Side-chain substitutions in a minibinder against a DUF4224 protein

The target is a DUF4224 domain-containing protein from Burkholderiales, possibly just one domain of it. The site is mostly helical, with leucines and a tryptophan among acidic and basic residues.

Target sequence: MKPDPLSTELLQPKELADLTGTANLDQQERILTQDGIPYRRRGNRILVSRYHAREWLSGRVVTPARGVNLGLVT

Starting binder, 81 residues: SLRRVIWRIVVEELGEPSEEDMDIVLELFLRVRREIRERFGVSDSELSEEELEIAAKEIMREHIEKAKKNGLASILPALNN

Predicted structure:
């Protein structure tokens, strides 16, 4: 058992793979960008907070600013 | 998308989650996505919205039933298995 406070706040690599549906870093970055999930790429790692994953899941942070951007590409 | 499907199921069955419940809802989402891949051998992106709803409801059924009886926090041990 290796408790790690930073790992608790940040998604573990397995959880990030589950969140995005892929283990490939470039694909993860593309998906996070497309879904509007804030992340940081640090060399060969991608960091996503549990906070932003929760906000994305609920739609609260993303929906008011992006959801009204009209699906007609305007 | 699986996110929208799972959110709708949770809200319909349990009501809108509180801020305190959102860690549990996140764990549920991660578990369902993993189980879809493991049980059906495909990414959820390959399934229609109807297929996603059927699969997610099946996977979530016992978790939802337990959450209705004992509260959403009660399902966390099973999700961490």

All structures and binding outcomes here come from computer prediction, with nothing measured. Each mutant is made from, and compared with, the best design so far, called the reference. The starting binder is the first reference.

1. What is the predicted binding outcome of M22R? A reduction. M22, in binder helix 2, rests against target R54, L57 and S58, whereas the mutant cannot be placed on the target with confidence. A positive charge beside target R54 and the nonpolar L57 is probably unwelcome. M22 stays.

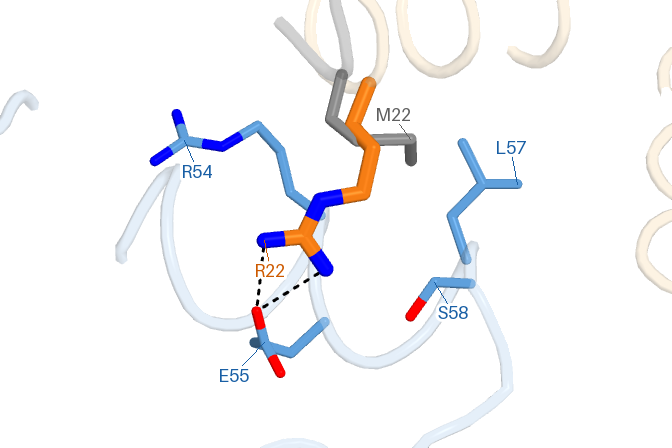
M22R beside target R54, E55, L57 and S58, with the old side chain gray, the new one orange and target residues blue. These views use one predicted model apiece and draw its polar contacts as dashes; the text goes by what most predictions agree on, which may be fewer bonds.

2. True or false: M22Y would boost the binder's predicted affinity? False; it goes down. Again no reliable binding arrangement emerges, so there are no new contacts to inspect. Tyrosine is uncharged, which suggests that shape also matters here: flexible methionine may fit along target R54 and L57 where a rigid ring cannot.

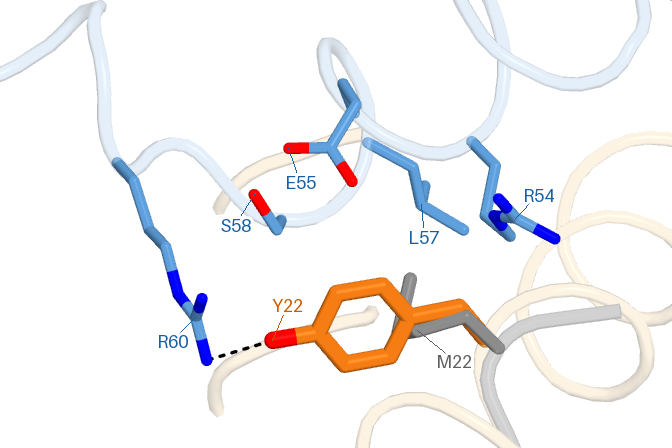
M22Y with target R54, E55, L57, S58 and R60.

3. Briefly, what does I6F do to modelled binding? It improves it. In binder helix 1, I6 makes no consistent contact with the target, but F6 reaches target L57. The larger ring plausibly buries more of that leucine. Elsewhere, binder M22, V25 and F29 ease away from target S58, L57 and L19, respectively. I6F is carried forward in the new reference.

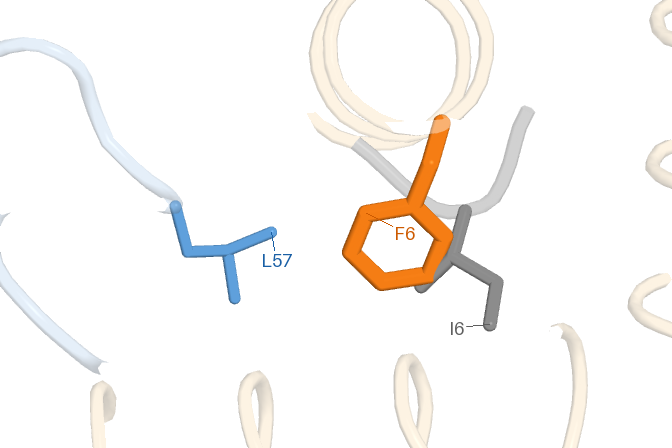
I6F with target L57.

4. Is V25K predicted to favour binding or disfavour it? To disfavour it. Valine and lysine at this helix 2 position both only graze target L57. Binder M22 gains contact with target S58, and binder L30 with target D18, while binder R33 loses a salt bridge to target D35. That loss, or a charge beside a nonpolar patch, may be the cost. V25 stays.

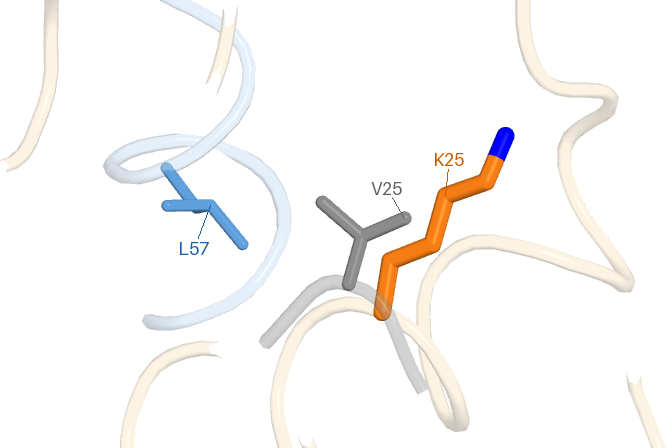
V25K with target L57.

5. What impact does R3Y have on computed binding strength? It decreases sharply. R3, in binder helix 1, lies against target W56 and L57, and the mutant has no trustworthy placement. Arginine can lay its long stem along nonpolar groups while its tip stays free for hydrogen bonding, a combination that tyrosine may be unable to reproduce here.

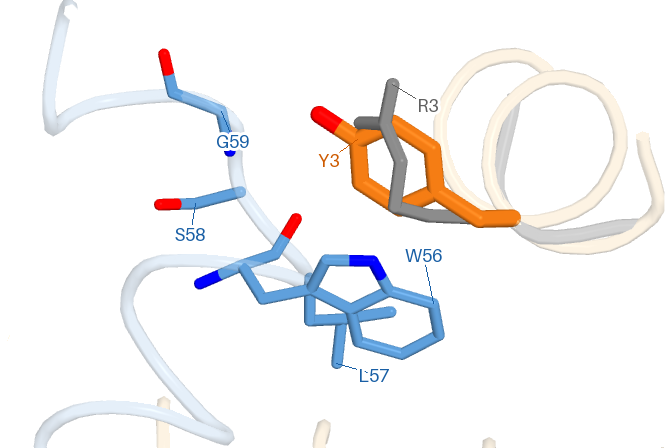
R3Y laid onto the reference's pose, with target W56, L57, S58 and G59.

6. What is the predicted binding outcome of E27G? An improvement. E27, in binder helix 2, sits near target E15, which is also negative. Glycine has no lasting target contact, and binder R33 now settles against target L19. Relief of charge repulsion is the likely benefit, even though glycine generally makes helices less stable. The reference now carries I6F and E27G.

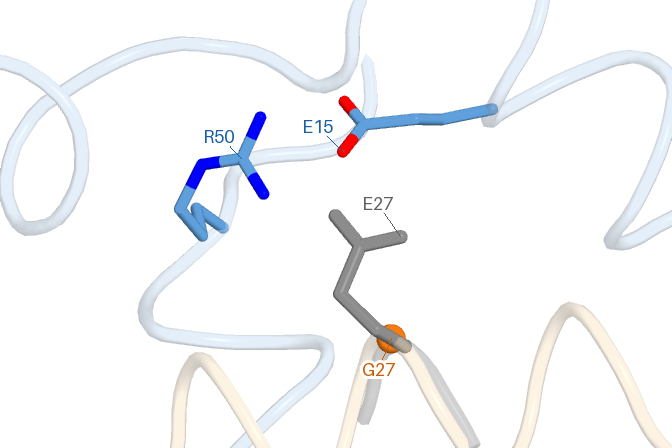
E27G with target E15 and R50.

7. True or false: R34Y would raise the binder's modelled affinity? False; it drops a long way. R34, in binder helix 2, touches target D18 and forms a salt bridge with it, although it also lies near the positive target K14. Tyrosine keeps the touch but cannot pair charges. The attraction to D18 seems to matter more than any repulsion from K14, and R34 stays.

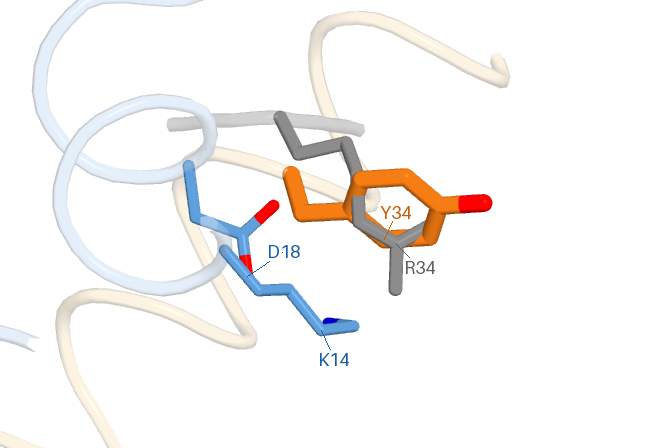
R34Y with target K14 and D18.

8. In short, what does F29L do to predicted binding? It impairs it greatly. F29, in binder helix 2, spans target W56 and L57, while leucine reaches only W56. Binder L30 picks up contact with target D18, apparently without compensating. Being hydrophobic seems insufficient at this position, where the breadth of the ring probably counts.

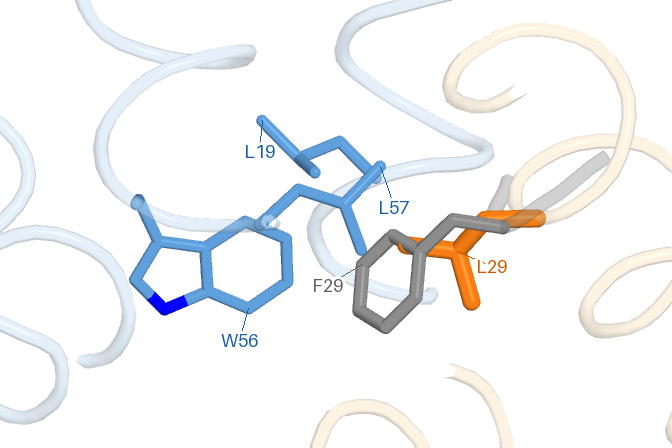
F29L with target L19, W56 and L57.

9. Does D23P favour or disfavour binding in the model? It disfavours it. D23, in binder helix 2, forms a salt bridge with target R54. Proline still lies against that arginine but offers it no negative charge. It also lacks the backbone NH used in helical hydrogen bonds, so both the lost pairing and a strained helix could contribute.

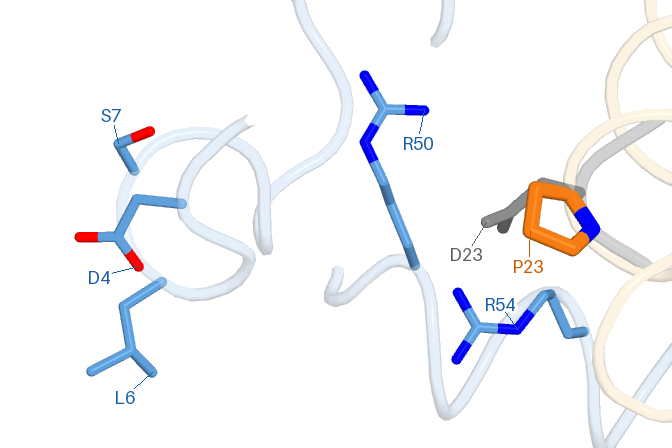
D23P with target residues including R50 and R54.

10. What impact does L30Y have on predicted binding strength? It decreases steeply. L30, in binder helix 2, contacts target E15 and L19, and tyrosine adds target D18 to these. However, binder R33 loses its salt bridge to target D35, and binder R37 leaves target G21. The bulky ring may disturb its neighbours, so touching more of the target need not help.

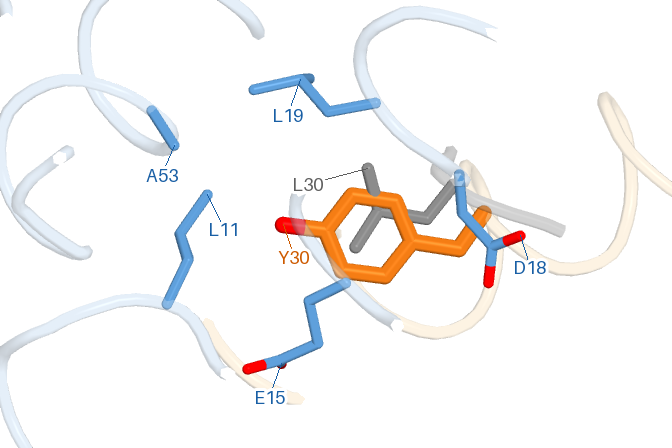
L30Y with target L11, E15, D18, L19 and A53.

11. What is the computed binding outcome of R37E? A reduction. R37, in binder helix 2, hydrogen bonds to the backbone of target D18 and rests on target G21. Glutamate merely brushes G21, and the bridge from binder R33 to target D35 also goes. A carboxylate cannot donate a hydrogen bond as arginine does, and it may be repelled by target D18.

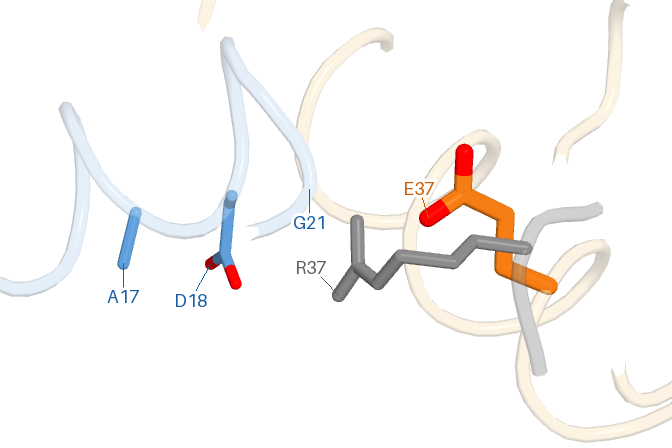
R37E with target A17, D18 and G21.

12. True or false: F6L would boost predicted affinity? False; it falls heavily. Binder F6 lies on target L57, while leucine, like the original isoleucine, finds no stable contact. The ring's reach therefore appears important. Other contacts shift too: binder D23 gains a salt bridge to target R50 and binder V25 meets target L57, but binder R33 and R34 lose their bridges to target D35 and D18. F6 stays.

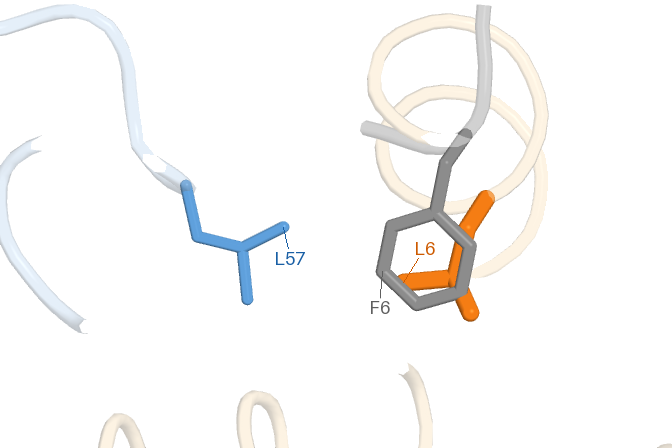
F6L with target L57.

13. Briefly, what does L30R do to modelled binding? It impairs it severely. Arginine gives up leucine's contacts with target E15 and L19 and lies against target D18 instead. As with tyrosine here, binder R33 parts from target D35 and binder R37 from target G21. Despite the acidic residues nearby, this position seems poorly suited to a long, charged side chain.

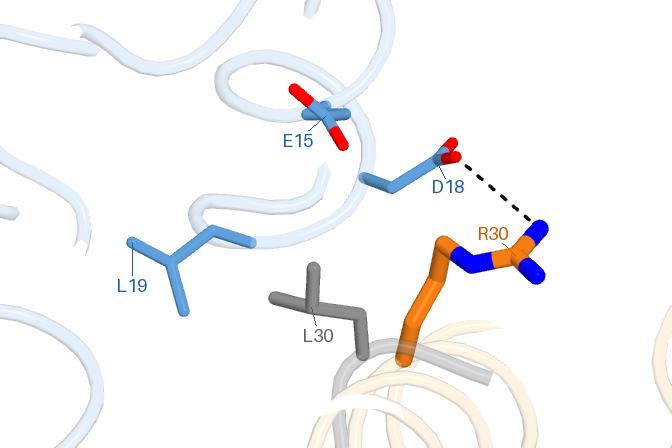
L30R with target E15, D18 and L19.

14. Is R37Y expected to favour binding or disfavour it? To disfavour it. Tyrosine holds no persistent target contact, giving up arginine's hydrogen bond to the target D18 backbone and its contact with target G21. The bridge from binder R33 to target D35 is lost again. Since neutral and acidic replacements both fall short, the loss of arginine's own interactions is a plausible common cause.

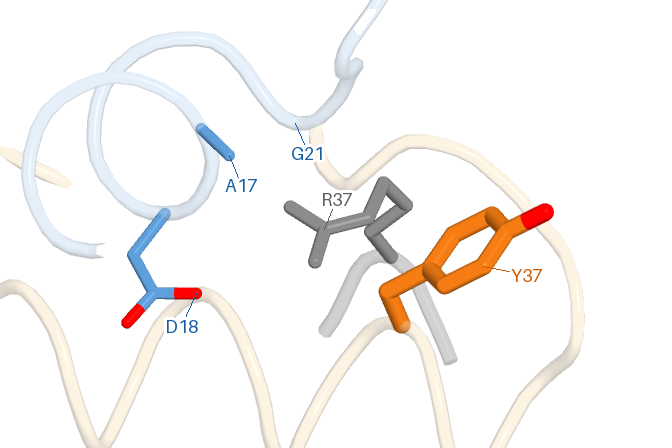
R37Y with target A17, D18 and G21.

15. What impact does L30I have on computed binding strength? It increases greatly. Leucine contacts target E15 and L19, whereas isoleucine contacts target D18 and L19, and neighbouring contacts survive. Branching closer to the backbone may give a snugger fit without the bulk of tyrosine or arginine, though this small shift in contacts does not explain so large a gain. L30I joins the reference.

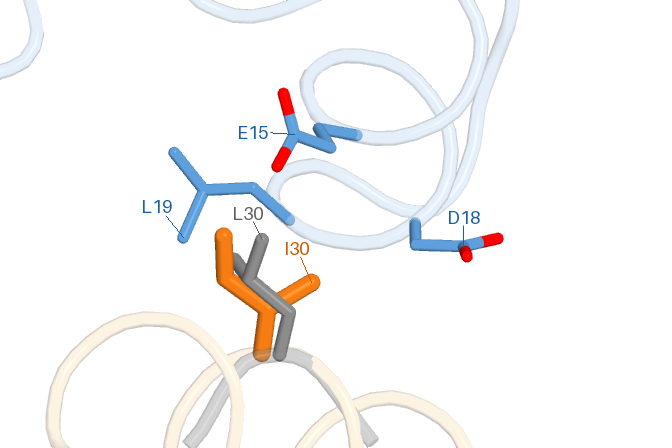
L30I with target E15, D18 and L19.

16. What is the predicted binding outcome of E16N? No meaningful shift. E16, in a binder loop, forms a salt bridge with target R60, while asparagine makes no regular contact. Such a bridge may be worth little if it is flexible and exposed to water. The reference keeps E16.

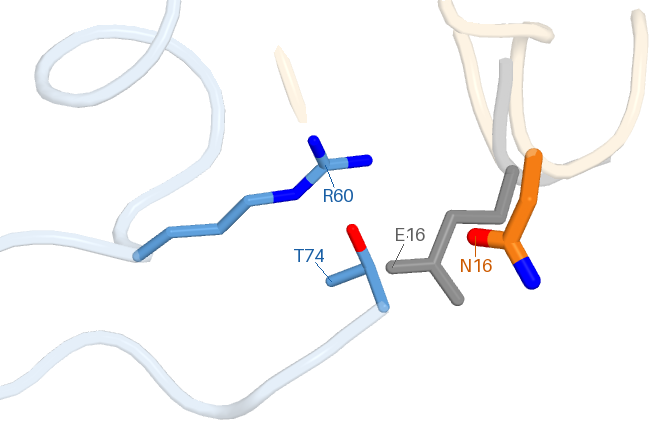
E16N with target R60 and T74.

The best design overall carries I6F, E27G and L30I. It is predicted to bind far better than the starting binder, and its interface is modelled with confidence.

Final sequence: SLRRVFWRIVVEELGEPSEEDMDIVLGLFIRVRREIRERFGVSDSELSEEELEIAAKEIMREHIEKAKKNGLASILPALNN

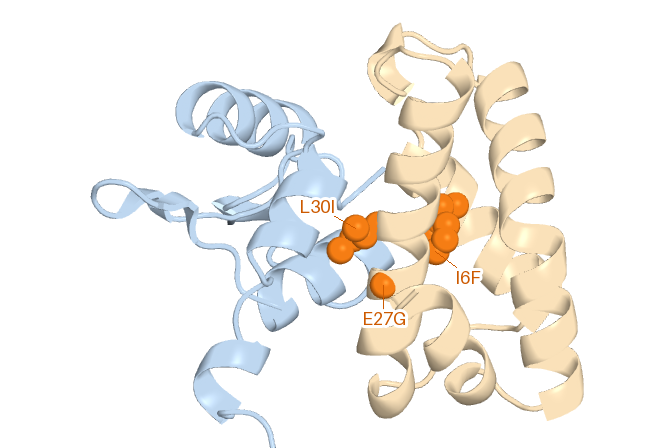
The final complex, with the target pale blue, the binder pale orange and the side chains changed by I6F, E27G and L30I as orange spheres.

For this target, the predictions favour a binder that covers the nonpolar surface of target L19, W56 and L57. Phenylalanine suits binder positions 6 and 29, with arginine at 3 and methionine at 22. Binder W7 and L26 also contact target L57, though neither is varied here. At binder position 30, beside target L19, a compact nonpolar side chain does best, especially isoleucine.

Around that surface, the predictions favour matched polar partners: binder D23 for target R54, binder R34 for target D18, and binder R37 for the backbone of that same aspartate. Binder R33 pairs with target D35, but no substitution tests it directly. At binder position 27, near target E15, glycine is preferred to glutamate, while the charge at binder position 16 appears dispensable.

The choices to avoid in the binder, by these predictions, are leucine or isoleucine at 6, leucine at 29, arginine or tyrosine at 22 and 30, lysine at 25, proline at 23, glutamate at 37, and tyrosine in place of the arginines at 3, 34 and 37.